Edits to a nanobody against immunity protein 50

The target was immunity protein 50 of a polymorphic toxin system from Actinomycetes.

Target sequence: MKFIEIEEIDGGYFLDPRKYLQELKLIGPDLPPGARRFAQDADHYDFAASKCVKDLTLSSVSISGGNGSLSAEVEFAPNKFKHESGLSVRYWGLVNLMVEVSPEAGGSGVRSETVRLGDVQLDEILPHESGCAHEIAFTGGVIRIVSADLVAEWRLAGE

Starting nanobody: EVQLVESGGGLVQAGGSLRLSCAASGFTFSKYAMGWYRQAPGKQRVVVASIDVEGITLYSNSVKGRFTISRDNAKNTVYLQMNSLKPEDTAVYYCAKGRSNLLSYGESDYHYWGQGTQVTVSS

Co-folded model of the target and the binder:
Amino acid sequence: MKFIEIEEIDGGYFLDPRKYLQELKLIGPDLPPGARRFAQDADHYDFAASKCVKDLTLSSVSISGGNGSLSAEVEFAPNKFKHESGLSVRYWGLVNLMVEVSPEAGGSGVRSETVRLGDVQLDEILPHESGCAHEIAFTGGVIRIVSADLVAEWRLAGE
Amino acid sequence: EVQLVESGGGLVQAGGSLRLSCAASGFTFSKYAMGWYRQAPGKQRVVVASIDVEGITLYSNSVKGRFTISRDNAKNTVYLQMNSLKPEDTAVYYCAKGRSNLLSYGESDYHYWGQGTQVTVSS
Repeated sequence: MKFIEIEEIDGGYFLDPRKYLQELKLIGPDLPPGARRFAQDADHYDFAASKCVKDLTLSSVSISGGNGSLSAEVEFAPNKFKHESGLSVRYWGLVNLMVEVSPEAGGSGVRSETVRLGDVQLDEILPHESGCAHEIAFTGGVIRIVSADLVAEWRLAGE
Repeated sequence: EVQLVESGGGLVQAGGSLRLSCAASGFTFSKYAMGWYRQAPGKQRVVVASIDVEGITLYSNSVKGRFTISRDNAKNTVYLQMNSLKPEDTAVYYCAKGRSNLLSYGESDYHYWGQGTQVTVSS
């Protein structure tokens, strides 16, 4: 994350999206249209809202080739207490995709050697020379995508 | 060392009330979201209520309007006031420390758990 502050305290962390939200006002015009629409959605960083990415879980990542271009689709399952539907994010003109899963440090009732991606915490969408860069932080990992643009669609699980 | 100690459970008749307490130590309590979860026999542990550092709360639909989560940062304590108790509220209730300051609906965002306190509601 370049602008979302993450401060480690007492074996946990403090997350603050406010610097990113300020920067988004400046960089928004430089984002491709789909990425801009998704990043600037009023509910995106409202942690109580049903259309906020926090608390989603990863269902799948798929990569497709065709007509000489590469695309990806990342499917998220809803949290049954927060979200009304899952989220599908489709990326085209894919330049880079990285998925990293890290062992969880500490915690009562969870072994440190157990590898779990966990829940979405926060994301950043930034302009990139190839389009946009999307970084998605999970409790136990990260997904990074560089693409020409993206489209996000909230839809019923399994559809 | 992070410690969460629940108290206030017990046996109560349907329609009654209980107040659970969770005494926290070993971390800066005021900087973290806190939650209450419950596990009925043979079932998965599920969220009951959560409270963030600014006092914003969430509740599961099954307890909304009957239960109230609160926190006292001076006493490093989170509470669950349970009113109008029903037999289906019978469970072990767990206090949980959040990984961060953010209000959270996901169990994976809670990384320290108490031993639990039994609540039994008789019909």

Every structure and every shift in binding came from computation, not measurement.

The first mutant was R99Y+N101H, in the nanobody's CDR3 loop (numbering ran sequentially along each chain). Arg99 had paired backbones with target Tyr13 and formed a salt bridge with Glu104, while Asn101 had touched target Phe14 and hydrogen-bonded to the backbone of Leu15. The pair was predicted to be very harmful. No reliable binding pose emerged, and neither edit could be blamed alone.

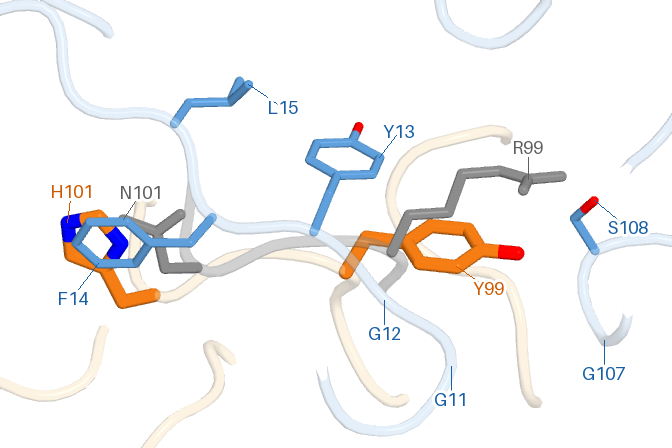
R99Y+N101H near target Tyr13, Phe14 and Leu15, with old side chains gray, new ones orange and target residues blue. Throughout, dashed lines are the polar contacts of just the one model drawn; the description keeps to bonds found in a majority of the models.

S100R changed the serine between those positions, which had rested against target Tyr13 and Leu15. The calculation strongly disfavored it and could not place the nanobody with confidence. A long, charged arginine probably did not fit against that largely nonpolar surface.

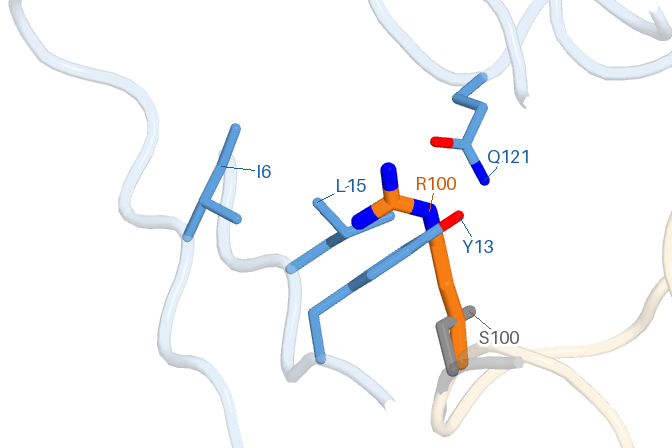
S100R, laid onto the incumbent's pose, near target Tyr13 and Leu15.

S100H+N101W put rings at two positions that had together covered target Tyr13, Phe14 and Leu15. This mutant was predicted to bind far more weakly. Its placement was uncertain, perhaps because the added bulk crowded the target's strand.

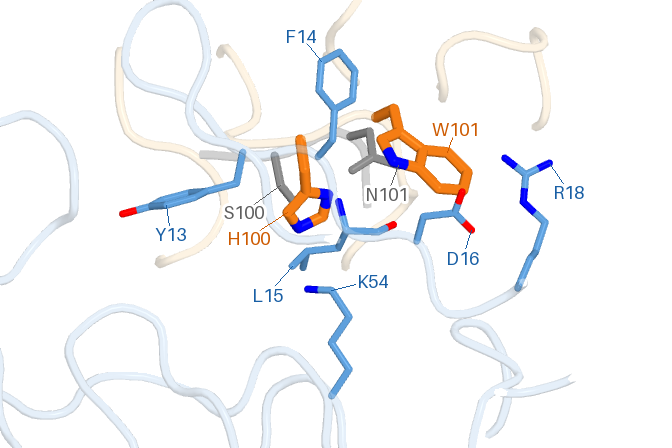
S100H+N101W beside target Tyr13, Phe14 and Leu15.

N101Y+Y105F replaced the same asparagine along with CDR3's Tyr105, which had lain against target Asp55, Phe81 and Lys82. The combination was heavily disfavored by the calculation. Without a dependable pose or either single edit, the cause stayed open.

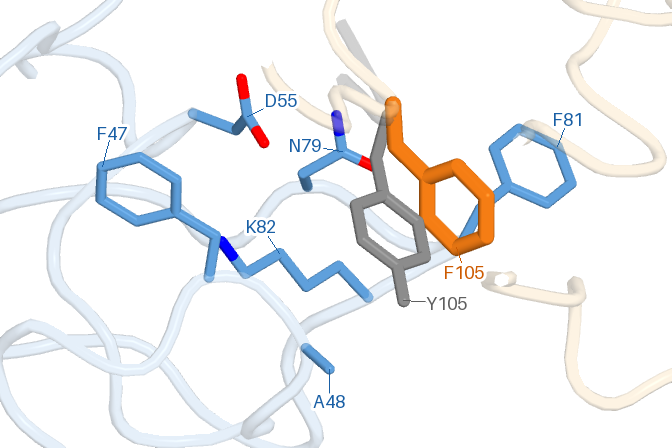
Y105F among target Asp55, Phe81 and Lys82.

In CDR1, Y32L removed a tyrosine that had touched target Ile9, Asp10 and Gly12 and hydrogen-bonded to the backbone of Ile9. The edit was predicted to be helpful, and this mutant became the incumbent. Leucine kept the contact with target Ile9, plausibly a good match of aliphatic side chains. Nearby, nanobody Thr28 now paired backbones with target Asp10, and nanobody Lys31 gained a salt bridge to target Glu7 and contact with Phe14. These gains may have outweighed the hydrogen bonds lost.

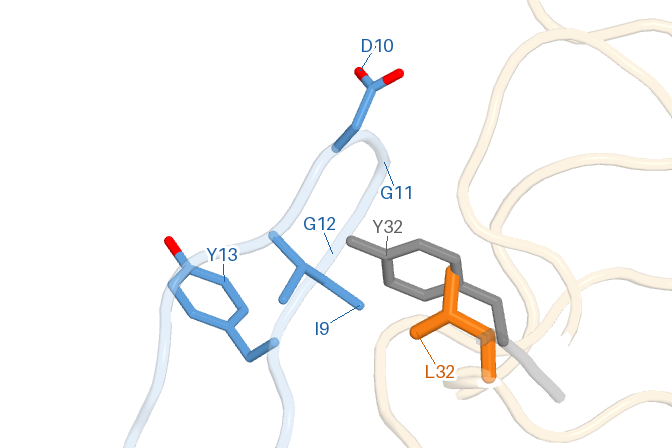
Y32L beside target Ile9, Asp10 and Gly12.

Back in CDR3, G106L added a side chain where glycine had only grazed target Asp55 and Asn79. Predicted binding was much weaker than the incumbent's, with no convincing pose. The loop may have needed glycine's small size or unusual backbone freedom.

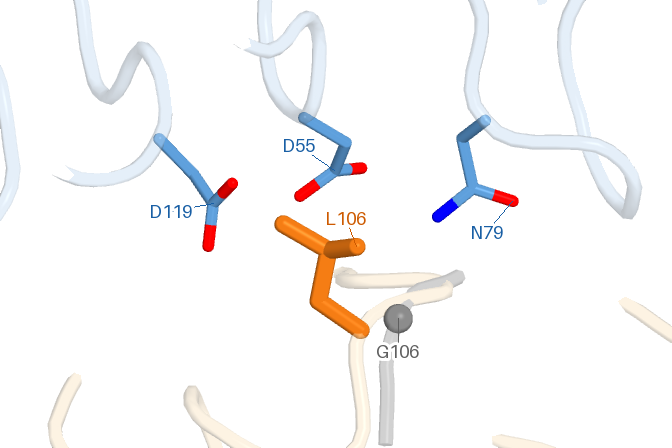
G106L near target Asp55, Asn79 and Asp119.

N101Q lengthened the asparagine that, in the incumbent, had touched target Phe14 and Leu15 and bonded to the backbones of Tyr13 and Leu15. The calculation disfavored it. Glutamine kept most of this but lost the pairing with target Tyr13, and nanobody Lys31 lost its new contacts. One extra methylene apparently nudged the loop off the strand.

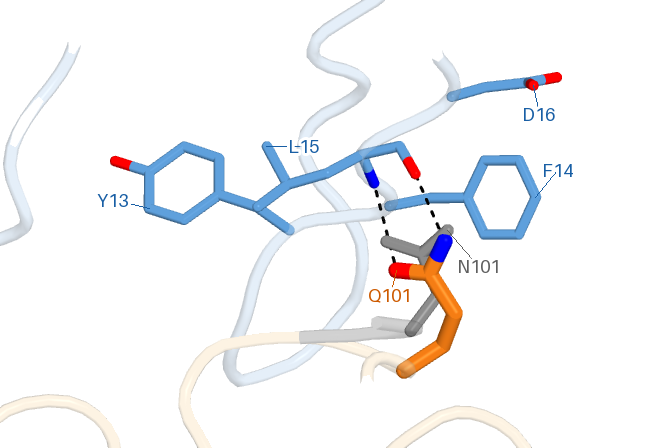
N101Q against target Tyr13, Phe14 and Leu15.

F27K+G106Y altered two light contacts, CDR1's Phe27 by target Asp10 and Gly11, and CDR3's Gly106 by target Asp55 and Asn79. Together the edits were predicted to do great harm. No trustworthy pose remained, which fitted a need for the glycine, although the lysine could have contributed.

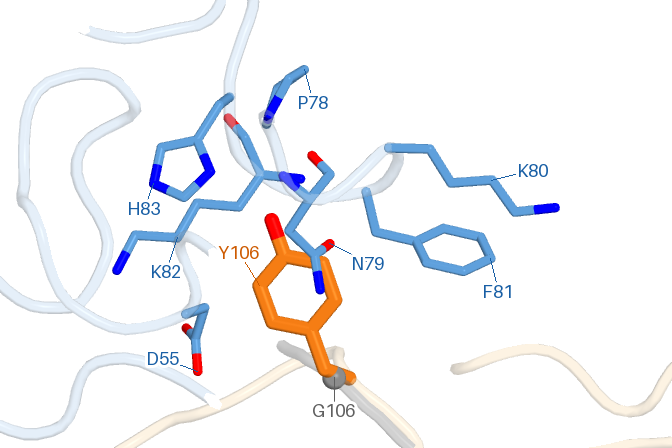
G106Y, laid onto the incumbent's pose, near target Asp55 and Asn79.

L102Y replaced a CDR3 leucine nestled among target Leu15, Phe47, Lys54 and Leu122. The mutant was predicted to bind far more weakly, and its position could not be settled. That mostly hydrophobic pocket likely had little room for a ring with a polar tip.

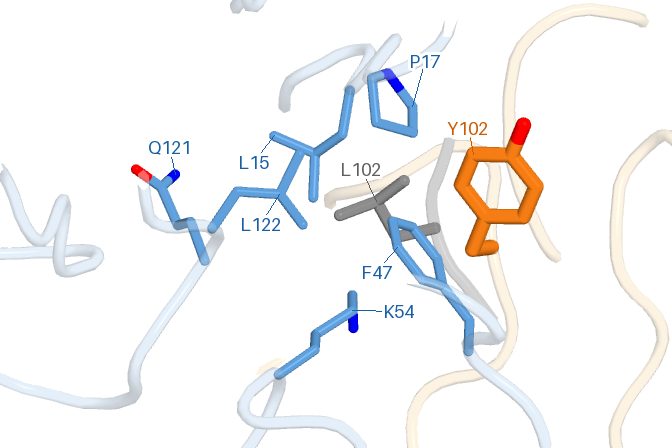
L102Y among target Leu15, Phe47, Lys54 and Leu122.

In CDR2, V53I enlarged a valine that had just brushed target Phe14. It was predicted to be harmless but no real help, so the incumbent stayed. Isoleucine made fuller contact with Phe14, while nanobody Lys31 lost its salt bridge, and the effects may have cancelled.

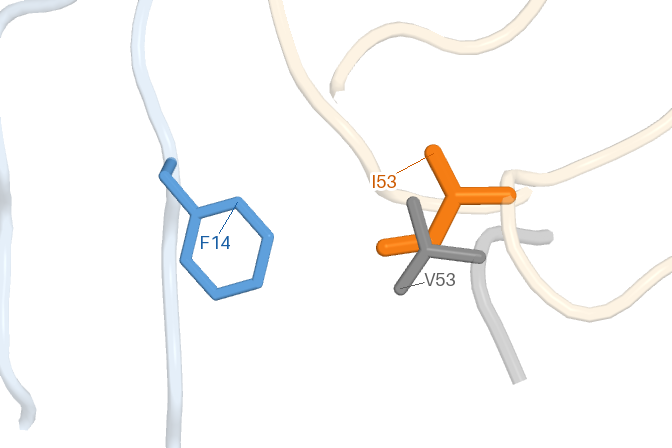
V53I beside target Phe14.

S104N exchanged a CDR3 serine that had hydrogen-bonded to target Lys54. This edit was predicted to be harmful. Asparagine made only faint contact with the lysine, and nanobody Leu103 gained a backbone bond to it but let go of target Phe47. The shorter serine seemed to suit the local geometry better.

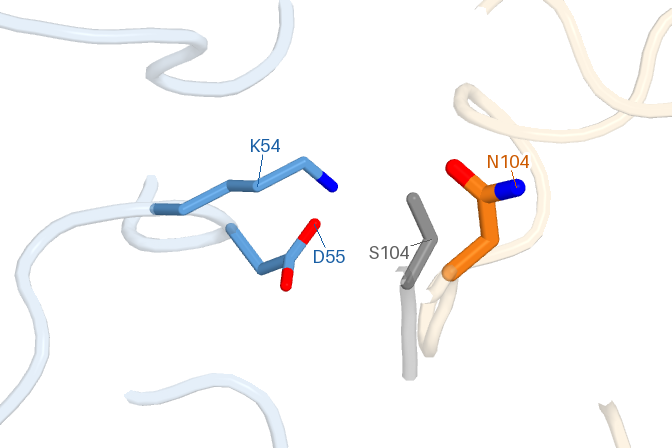
S104N near target Lys54 and Asp55.

L32V+L102I swapped two nanobody leucines, one on target Ile9 and the other in the pocket by target Leu15 and Phe47. The calculation strongly disfavored the pair and gave no reliable complex. Both replacements branched closer to the backbone, so shape may have mattered beyond hydrophobicity, though the edits were not separated.

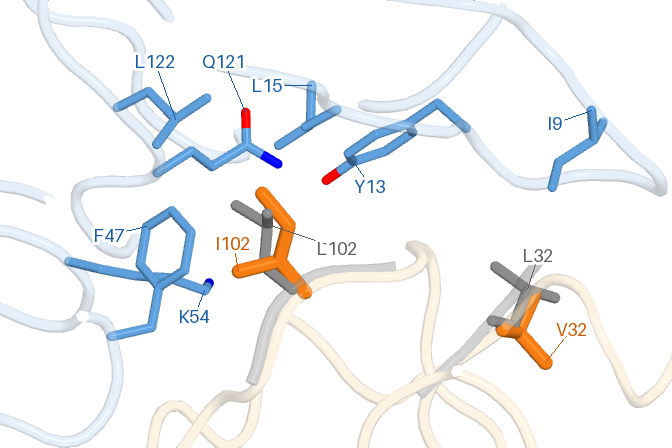
L32V+L102I with target Ile9, Leu15, Phe47 and Leu122.

E54Q neutralized a CDR2 glutamate that had no lasting contact with the target. Predicted binding was essentially unchanged, and the edit was not kept. Glutamine found no steady partner either, suggesting that this charge mattered little.

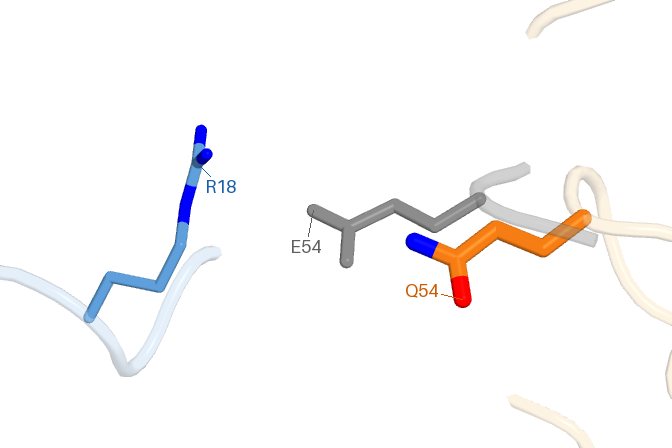
E54Q with target Arg18.

S104R+G106K put positive charges in CDR3, replacing the serine bonded to target Lys54 and the glycine near target Asp55 and Asn79. Much weaker binding was predicted, with no dependable pose. Despite the acidic residues nearby, bulk, repulsion from target Lys54 or loss of the glycine could each have been responsible.

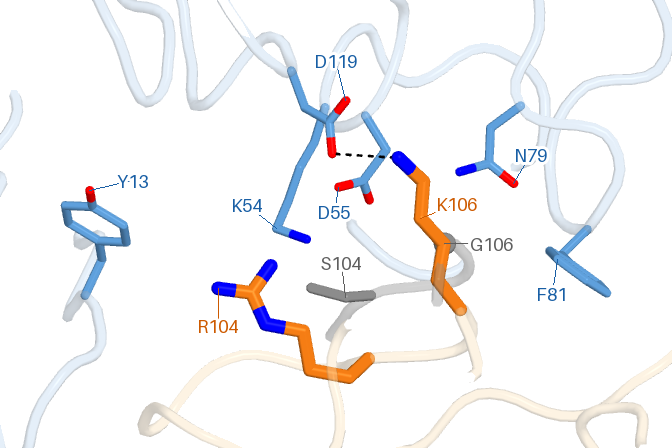
S104R+G106K near target Lys54, Asp55 and Asp119.

F27Y+H111D changed a residue in CDR1 and another in CDR3, both of which had skimmed the target's loop around Gly11. The calculation favored this mutant, which became the incumbent, carrying Y32L with it. Both new side chains remained peripheral, with nanobody Asp111 just reaching target Arg111 and Ser112. Nanobody Tyr112 gained a hydrogen bond to the backbone of target Gly107. That bond or attraction to the arginine may have helped, but neither edit could be credited alone.

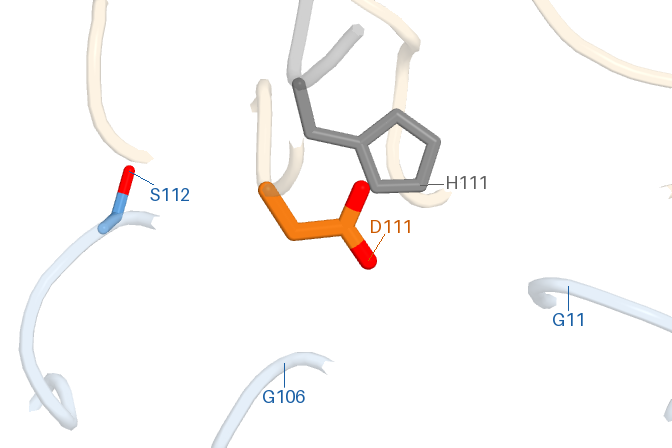
H111D near target Gly11, Gly106 and Ser112.

Y105M replaced the CDR3 tyrosine that had leaned on target Ala48, Asp55, Phe81 and Lys82 and hydrogen-bonded to the backbone of Ala48. The mutant was predicted to bind more tightly and took over as incumbent. Methionine gave up the bond to target Ala48 but still touched Phe81 and Lys82, and its backbone now bonded to Asn79 as well as Asp55. Nanobody Leu58 and Ser60 also met target Lys82 and Phe81, respectively. A slimmer, flexible side chain probably let the surfaces settle closer.

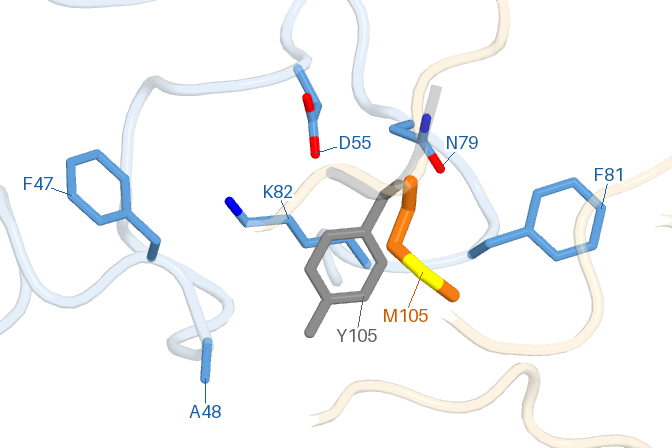
Y105M among target Asp55, Asn79, Phe81 and Lys82.

The best design overall was therefore F27Y+Y32L+Y105M+H111D. It was predicted to bind far more tightly than the start, with a confidently modelled interface.

Final nanobody: EVQLVESGGGLVQAGGSLRLSCAASGYTFSKLAMGWYRQAPGKQRVVVASIDVEGITLYSNSVKGRFTISRDNAKNTVYLQMNSLKPEDTAVYYCAKGRSNLLSMGESDYDYWGQGTQVTVSS

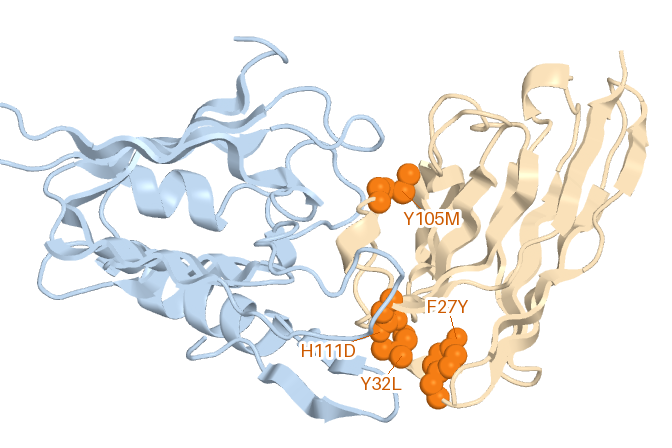
The whole final complex, with the target pale blue, the nanobody pale orange and side chains that differed from the start as orange spheres.

Taken together, the predictions favored an interface carried by the nanobody's CDR3. Arg99 and Asn101 paired with the backbone of target Tyr13, with a small serine between them. Nanobody Leu102 filled the hydrophobic pocket, position 104 preferred serine to asparagine, and position 105 preferred flexible methionine to tyrosine against target Phe81 and Lys82. Nanobody Ser108 and Asp109, never varied, supplied polar contacts to target Asp119 and Lys54, respectively. Around that core, the calculation favored leucine at nanobody position 32 against target Ile9, and the nanobody's Tyr27 and Asp111 as a pair.

What the predictions argued against was extra bulk at nanobody positions 100, 101, 102, 104 and 106, where every enlargement tried was disfavored. Conservative CDR2 edits made little difference, whereas in the middle of CDR3 even one added methylene was predicted to weaken binding.